Mutating a nanobody against a Sphingobacteriales molybdopterin-binding protein

Target, molybdopterin-binding protein (possibly one domain of it): MKKLFTLILFVYAANAFAQEKNQQTSKFAIVGDVEKESVITLDSLKQYKVSEIGDINVTDHTGTFKHKDDKLKGVLLKDVLSHTKFKTTSPKLLSRFYFVCTGVDGYKVVYSWNELYNTMVGDHVYIIMEKNGISIDKMPESIQMTSAADMKTGRRYLHNLDKIVVAQVQ

Starting nanobody, numbered sequentially along the chain: EVQLQESGGGLVQAGGSLRLSCAASGSPISPYVLGWYRQAPGKQREVVAVISSRGKAAYVDSVKGRFTISRDNAKNTVYLQMNSLKPEDTAVYYCNVRKGSPSDPDEWGKGTLVTVSS

Co-folded model of the target and the binder:
Amino acid sequence: MKKLFTLILFVYAANAFAQEKNQQTSKFAIVGDVEKESVITLDSLKQYKVSEIGDINVTDHTGTFKHKDDKLKGVLLKDVLSHTKFKTTSPKLLSRFYFVCTGVDGYKVVYSWNELYNTMVGDHVYIIMEKNGISIDKMPESIQMTSAADMKTGRRYLHNLDKIVVAQVQ
Amino acid sequence: EVQLQESGGGLVQAGGSLRLSCAASGSPISPYVLGWYRQAPGKQREVVAVISSRGKAAYVDSVKGRFTISRDNAKNTVYLQMNSLKPEDTAVYYCNVRKGSPSDPDEWGKGTLVTVSS
Repeated sequence: MKKLFTLILFVYAANAFAQEKNQQTSKFAIVGDVEKESVITLDSLKQYKVSEIGDINVTDHTGTFKHKDDKLKGVLLKDVLSHTKFKTTSPKLLSRFYFVCTGVDGYKVVYSWNELYNTMVGDHVYIIMEKNGISIDKMPESIQMTSAADMKTGRRYLHNLDKIVVAQVQ
Repeated sequence: EVQLQESGGGLVQAGGSLRLSCAASGSPISPYVLGWYRQAPGKQREVVAVISSRGKAAYVDSVKGRFTISRDNAKNTVYLQMNSLKPEDTAVYYCNVRKGSPSDPDEWGKGTLVTVSS
């Protein structure tokens, strides 16, 4: 009787922890090497310029096709970060900066400052505002990010964005 | 490991209804986002409906109001009720479990063919 109750409680606890890891987000924090930490909400995101992205083929990390998403719209990550003052003493030191975007499940994707602000890739790194006719308010796994110009789009596809850590190489 | 098996496909007249089922085995589906996708002839596989672990559903515009996704965690099963079927709904329908990060392979069923005749 006791061992059965213990096993049942352990199974319930494990399921509860797994469900917490898949919880969708409605906000994320910008933290780390910034002068002032901030929180970005769904309402905040709606204030940015929304671009029409088009269609994307979603792959896994090996490049194997999963599915197509269509009618994507997004806001550029570089625009969202433009309101943040990075902790630096000189503009040339921005080249040492990078951004760690983390979902609630702990999955992380990385962008450098140069990639976002000094390459064409940065013109295609989005927080998704709409896809497949489904707005960000209605997405089960919002907030989502993608790097639409990547060859293997699944590598930096992120669900349930929780935080962006601003860091620099020392 | 989750193994997925769809059922309920077939031939139906326009305006008719079908109910697709996807039975999962190997592990519980309760913590995962589930979905129905379809691949029409000559097209790539695309989303139809998704349902969160907490039961929040979303639909593409072409099926909104006609299709209903639901989940029964106790039976380890996800459903797609398809009403007011149109010839454009003709496709192979796939059940999907998103277990890991977006970069990981998903778990897919083998698919069930739905043919809607005019």

Every structure and change in binding described here is a computed prediction, not a measurement.

Candidate 1. With S30Q, S103R and D106Q, the nanobody's predicted association with the target deteriorates sharply. In the starting sequence, which is the working design for now, S30 in CDR1 only grazes target N15 and Q19. The other positions, both in CDR3, do more: S103 pairs its backbone with target H61 and both hydrogen-bonds to and rests against target Y107, while D106 forms a salt bridge with target K66. The mutant cannot be placed reliably, so its contacts are unknown. Neutral glutamine cannot keep a salt bridge and arginine needs much more room than serine, but either cost is only an inference.

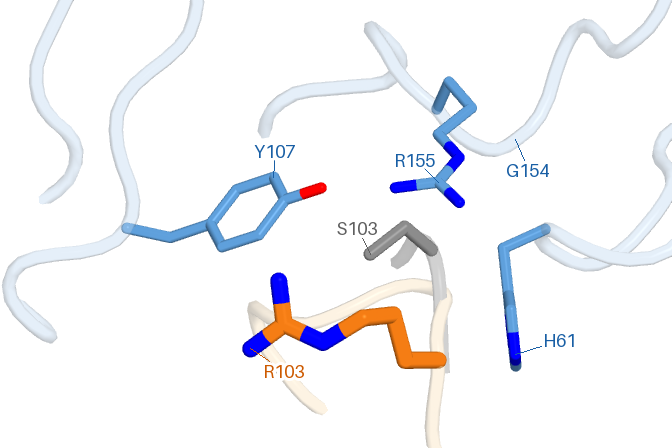
S103R among target H61, Y107, G154 and R155, with the old side chain gray, the new one orange and target residues blue. The close-ups each come from a single predicted structure, whose polar contacts are dashed; the text follows the consensus of the predictions, so the two can differ.

Candidate 2. The complex formed by the target and the nanobody bearing Y32F, R54Y and S103W is likely far looser than with the working design. Y32 in CDR1 had brushed target N22, and R54 in CDR2 had lain against target Q23. These mutations remove a hydroxyl and a positive charge, and put a large indole where serine had met target H61 and Y107. No dependable binding geometry emerges, and this candidate alone cannot show which change is responsible.

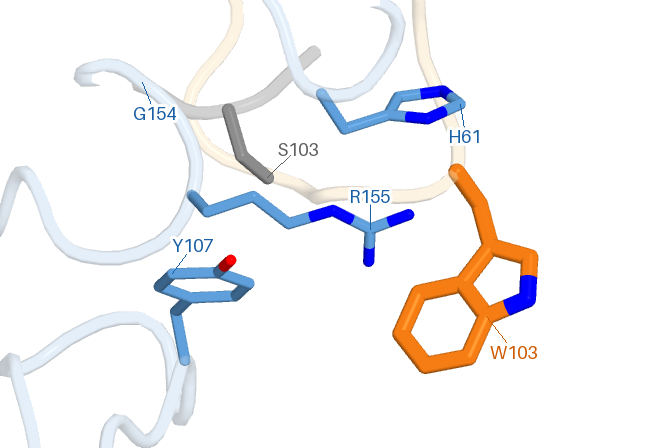
S103W laid onto the earlier design's pose, with target H61, Y107, G154 and R155.

Candidate 3. S30H, V33I and S103R together are a predicted regression from the working design. H30 makes no lasting contact, and I33 sits against target E141 as valine did. R103 keeps the backbone pairing with target H61, along with the hydrogen bond and packing at Y107, so arginine can be accommodated here. The visible loss is elsewhere, as the nanobody's framework Q44 no longer hydrogen-bonds to target N57. The contacts at the mutated positions do little to explain the decline.

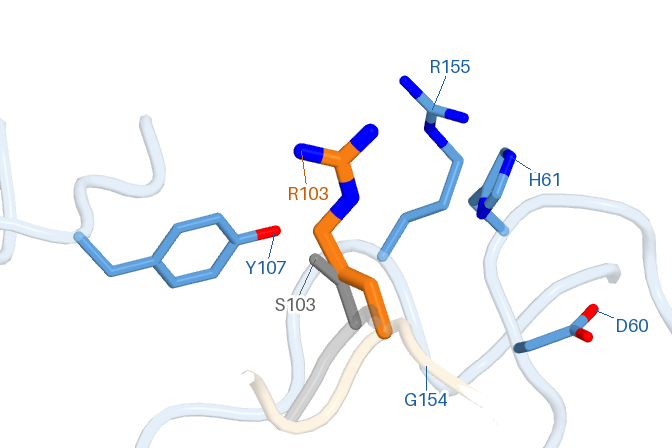
S103R with target D60, H61, Y107, G154 and R155.

Candidate 4. In the S103W variant, the bond with the target is predicted to be much weaker than in the working design. The serine's contacts with target H61 and Y107 give way to a complex with no trustworthy arrangement. Because this mutation stands alone, tryptophan here is enough to cause a large drop, and it could account for candidate 2 as well. A reasonable inference is that this stretch of CDR3 cannot house a broad, rigid ring, whereas a flexible arginine can sometimes bend out of the way.

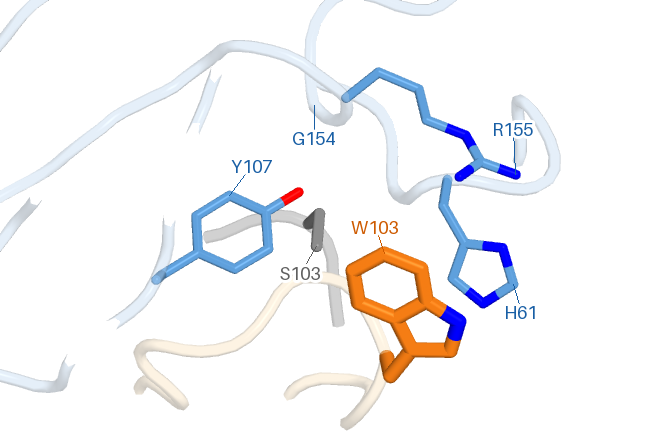
S103W superimposed on the earlier design's pose, beside target H61, Y107, G154 and R155.

Candidate 5. The S52Y variant should bind the target less tightly than the working design. S52 in CDR2 makes only glancing contact with target P140. Aromatic rings often stack well on proline, yet the tyrosine version finds no convincing position on the target. The neighboring nanobody residues V50 and A58 already lie against P140, so there may be too little space left for a ring.

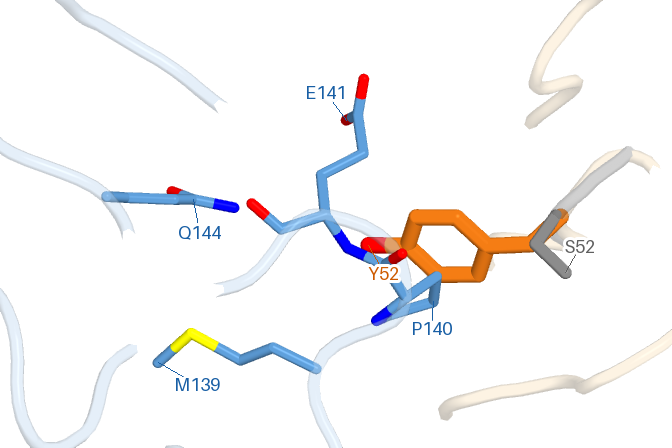
S52Y laid onto the earlier design's pose, with target M139, P140, E141 and Q144.

Candidate 6. With S30K, K56R and S103F, the modelled association seems to deteriorate badly. S30 had hardly any contact to lose, but K56 in CDR2 had hydrogen-bonded to the backbone of target D137 and lain along K138. Arginine keeps the charge while changing the reach and shape of the tip. The mutant's placement is too uncertain to show what it does there. Phenylalanine at 103, beside target H61 and Y107, may repeat the problem seen with tryptophan, though it is not tested alone.

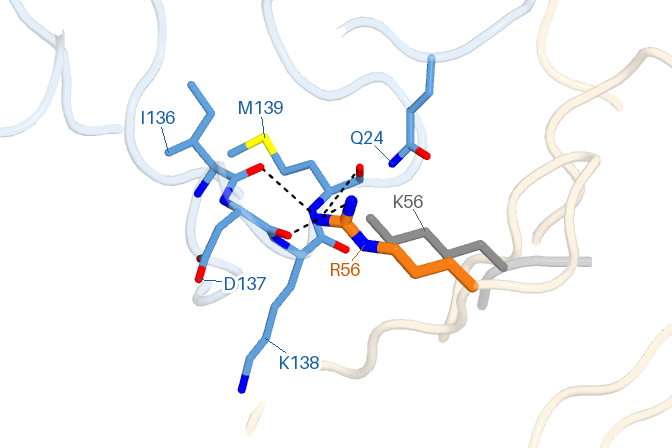
K56R with target Q24, I136, D137, K138 and M139.

Candidate 7. With the nanobody carrying S30Y, K56F and S103T, the complex is likely much looser than with the working design. Again there is no reliable structure to inspect. Phenylalanine has no side-chain donor to replace the lysine's hydrogen bond to target D137. Threonine keeps a hydroxyl for target Y107 but adds a branch close to the backbone, and tyrosine adds bulk at the lightly engaged position 30. Any of these could contribute.

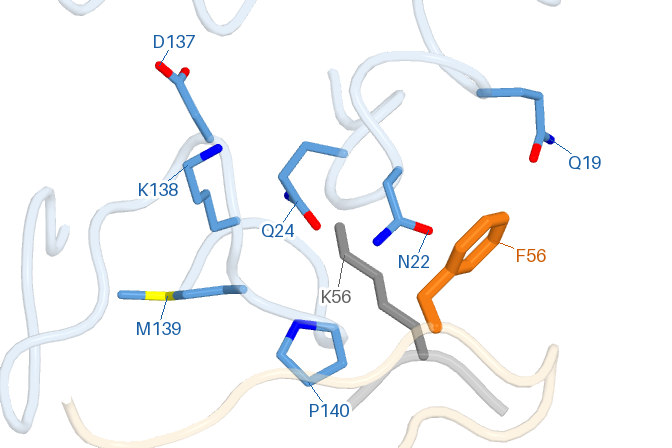
K56F with target Q19, N22, Q24 and D137 through P140.

Candidate 8. Y32F, K56R and D106E amount to a step back from the working design in predicted binding. F32 loses the tyrosine's faint touch on target N22, while E106 preserves both the packing and the salt bridge with target K66. The clearest difference is at 56, where arginine merely skims target D137 through P140, without the lysine's backbone hydrogen bond or close fit against K138. This suggests that positive charge alone is not enough there, although the other mutations may share the cost.

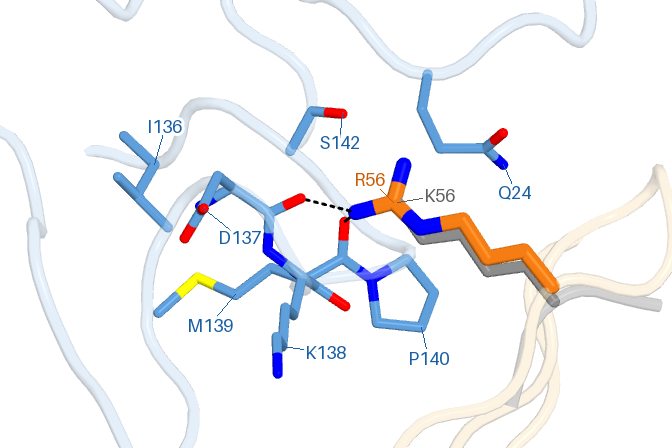
K56R with target Q24, I136 through P140, and S142.

Candidate 9. In the variant with P31Q, V50T and D104Y, the computed bond with the target is about as strong as in the working design. P31 had rested on target A18 and made a backbone hydrogen bond to N22, whereas glutamine only brushes N22. The more polar T50 loosens valine's contact with target P140, and nanobody A58 also loses its packing there. Y104 keeps the hydrogen bond to target K66, understandably, since it comes from the nanobody's backbone. Nanobody R98 gains packing against target E141. Either the lost contacts matter little or something offsets them. The working design stays unchanged.

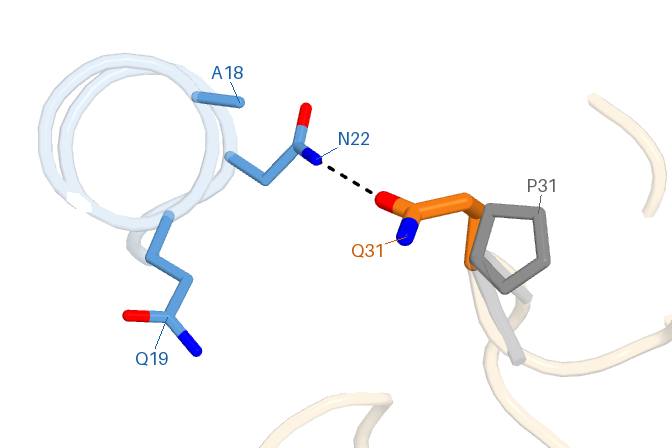
P31Q with target A18, Q19 and N22.

Candidate 10. The R98Q variant should bind the target more tightly than the working design. R98 in CDR3 had formed a salt bridge with target E141 and leaned on H159, but it also held its positive charge near target K66. Glutamine hydrogen-bonds to E141 without that repulsion. Other contacts shift too: nanobody P31 gains packing on target N22, while P102 loses its packing on target Y157, S103 its hydrogen bond to target Y107, and D104 its backbone bond to target K66. The gain belongs to this single mutation, plausibly because relieving the charge conflict is worth more than the salt bridge. R98Q is carried into the working design.

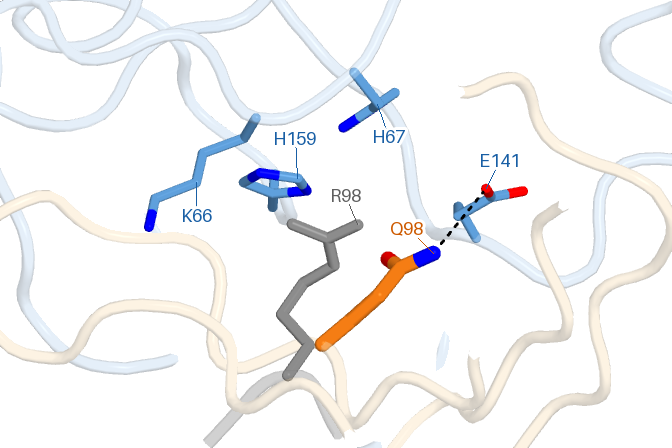
R98Q with target K66, H67, E141 and H159.

Candidate 11. With R54G, A57T and P102S, the predicted association seems to hold steady. In the current working design R54 has no consistent partner, and glycine comes only just within reach of target E20. T57 stays peripheral, grazing target K138 as well as P140. The larger change is at 102, where proline had rested on target Y107. Serine lies against target G154 and Y157, pairs its backbone with Y157 and hydrogen-bonds to H159. Unlike proline, it has both a backbone NH and a hydroxyl to offer. Nanobody P31 loses its packing on target N22, however, and the new bonds bring no net gain. These mutations are not kept.

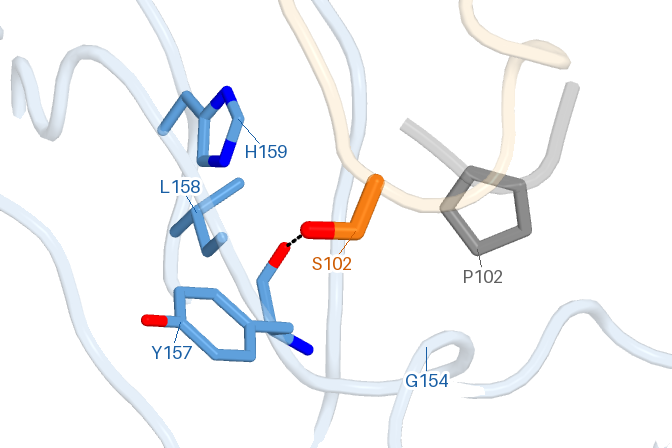
P102S with target G154, Y157, L158 and H159, the old binder laid onto the new pose.

Candidate 12. The complex with the nanobody bearing A58E, G100Y and S103G is likely far looser than with the working design. A58 had nestled against target I134 and P140, a nonpolar patch that probably suits glutamate poorly. G100 had only skirted target Y157 and H159, but tyrosine adds bulk and restricts the backbone. S103 has no persistent contact at this stage, and glycine may make the loop floppier. With no credible placement for the mutant, these remain guesses.

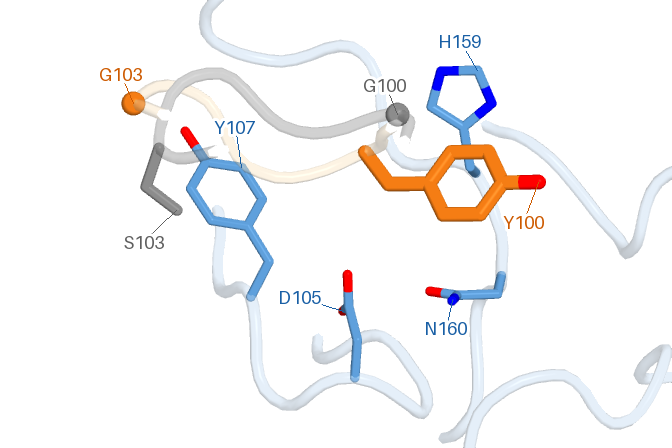
G100Y and S103G laid onto the earlier design's pose, with target D105, Y107, H159 and N160.

Candidate 13. P28T, A57T and P102S give a predicted improvement on the working design. Position 28 in CDR1 makes no steady contact as either residue, and T57 again just grazes target K138 and P140. S102 trades proline's contact with target Y107 for backbone pairing and packing with Y157, plus a hydrogen bond to H159. Nanobody V50 also gains packing on target E141. It is tempting to credit the serine, but candidate 11 has the same bonds without improving. That candidate carries R54G rather than P28T, and the contacts do not clearly explain the difference. All three mutations join the working design.

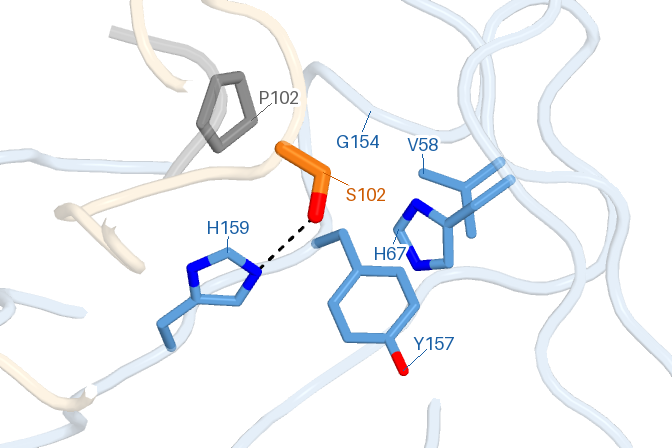
P102S with target V58, H67, G154, Y157 and H159, the old binder overlaid on the new pose.

Candidate 14. In the variant with R54G, S103A and P105D, the bond with the target is predicted to be much stronger than in the working design. G54 gives up the contact with target Q23 that arginine had regained. S103 had only brushed target T59, Y107, G154 and R155, whereas A103 packs against target Y157 and takes over the backbone pairing with it. Nanobody S102 now hydrogen-bonds to the backbone of target G154, and S101 to target N160 and the backbone of target D105. The nanobody's new D105, replacing a proline with no stable contact, sits near the target's own D105, an unfavorable pairing of charges. Removing that proline and shrinking residue 103 may let CDR3 settle into a better register, but no mutation is isolated. All three are carried forward.

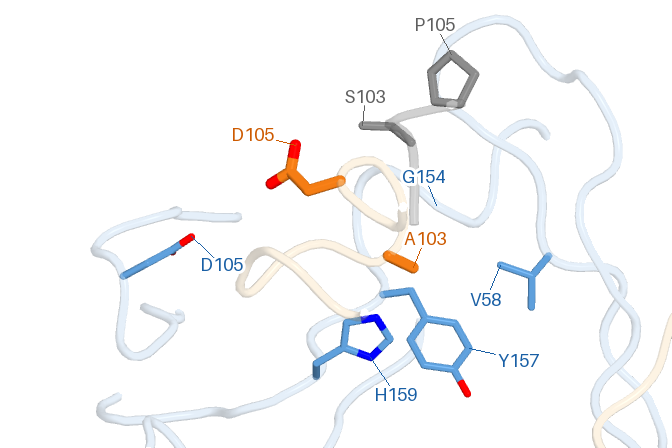
S103A and P105D with target V58, D105, G154, Y157 and H159, the old binder laid onto the new pose.

Candidate 15. The variant with S53I, K56Q and S102T should bind the target less tightly than the working design. I53 packs against target N22, which serine had only grazed. K56 had hydrogen-bonded to the backbones of target D137 and M139 and lain along K138 through P140, but the shorter, neutral glutamine makes only faint contacts there. T102 keeps serine's packing on target Y107 and its bond to the G154 backbone, although neighboring S101 loses its hydrogen bond to target N160. Losing the lysine is a plausible main cause, consistent with candidate 8, but it is not tested separately. The mutations are dropped.

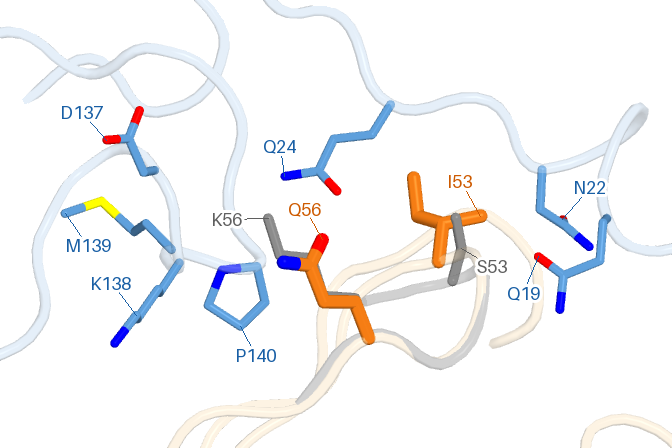
K56Q and S53I with target Q19, N22, Q24 and D137 through P140.

The best design overall is candidate 14, which carries P28T, R54G, A57T, R98Q, P102S, S103A and P105D. It is predicted to bind far better than the start, and its interface is modelled with confidence.

Final sequence: EVQLQESGGGLVQAGGSLRLSCAASGSTISPYVLGWYRQAPGKQREVVAVISSGGKTAYVDSVKGRFTISRDNAKNTVYLQMNSLKPEDTAVYYCNVQKGSSADDDEWGKGTLVTVSS

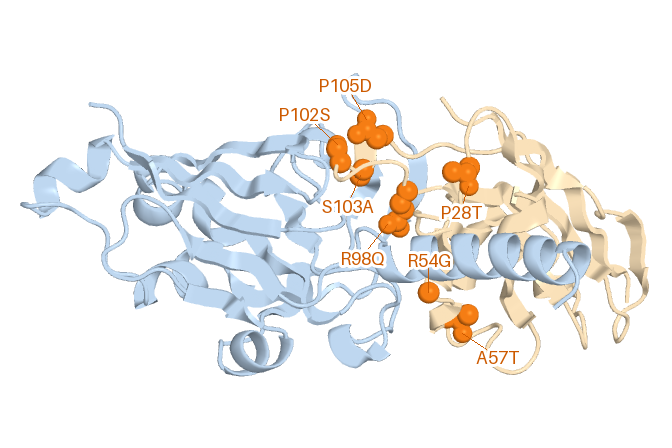
The whole final complex, with the target pale blue, the binder pale orange and side chains that differ from the start as orange spheres.

For this target, the predictions favor a CDR3 that lies close and makes hydrogen bonds. Position 98 does better with neutral glutamine, bonding to target E141 and H159, than with arginine near target K66. Small residues suit 101 to 103: S101 bonds to target V104, D105, H159 and N160, S102 reaches target Y107 and G154, and A103 pairs with target Y157. Farther along, the nanobody's D104 hydrogen-bonds to target H61 and its D106 to target H159.

In CDR2, the models favor compact side chains at 50, 52 and 58 around target P140, and lysine at 56 for the backbone of target D137 and M139. Every candidate replacing that lysine fares worse, though always alongside other mutations. The framework, never mutated here, supplies the rest: Y37 and W108 lie against target H67, Q44 bonds to target N57, R45 to the backbone of target K66 and K68, and V47 rests on target N132.

The clearest things to avoid are tryptophan at 103 and tyrosine at 52, each of which lowers predicted binding on its own, while glutamate at 58 is suspect on weaker evidence. The final design also leaves the nanobody's E46, D104 and D105 near target D70, D60 and D105 respectively. The R98Q result suggests that such like-charge pairs are worth relieving, but that remains untested in the final design.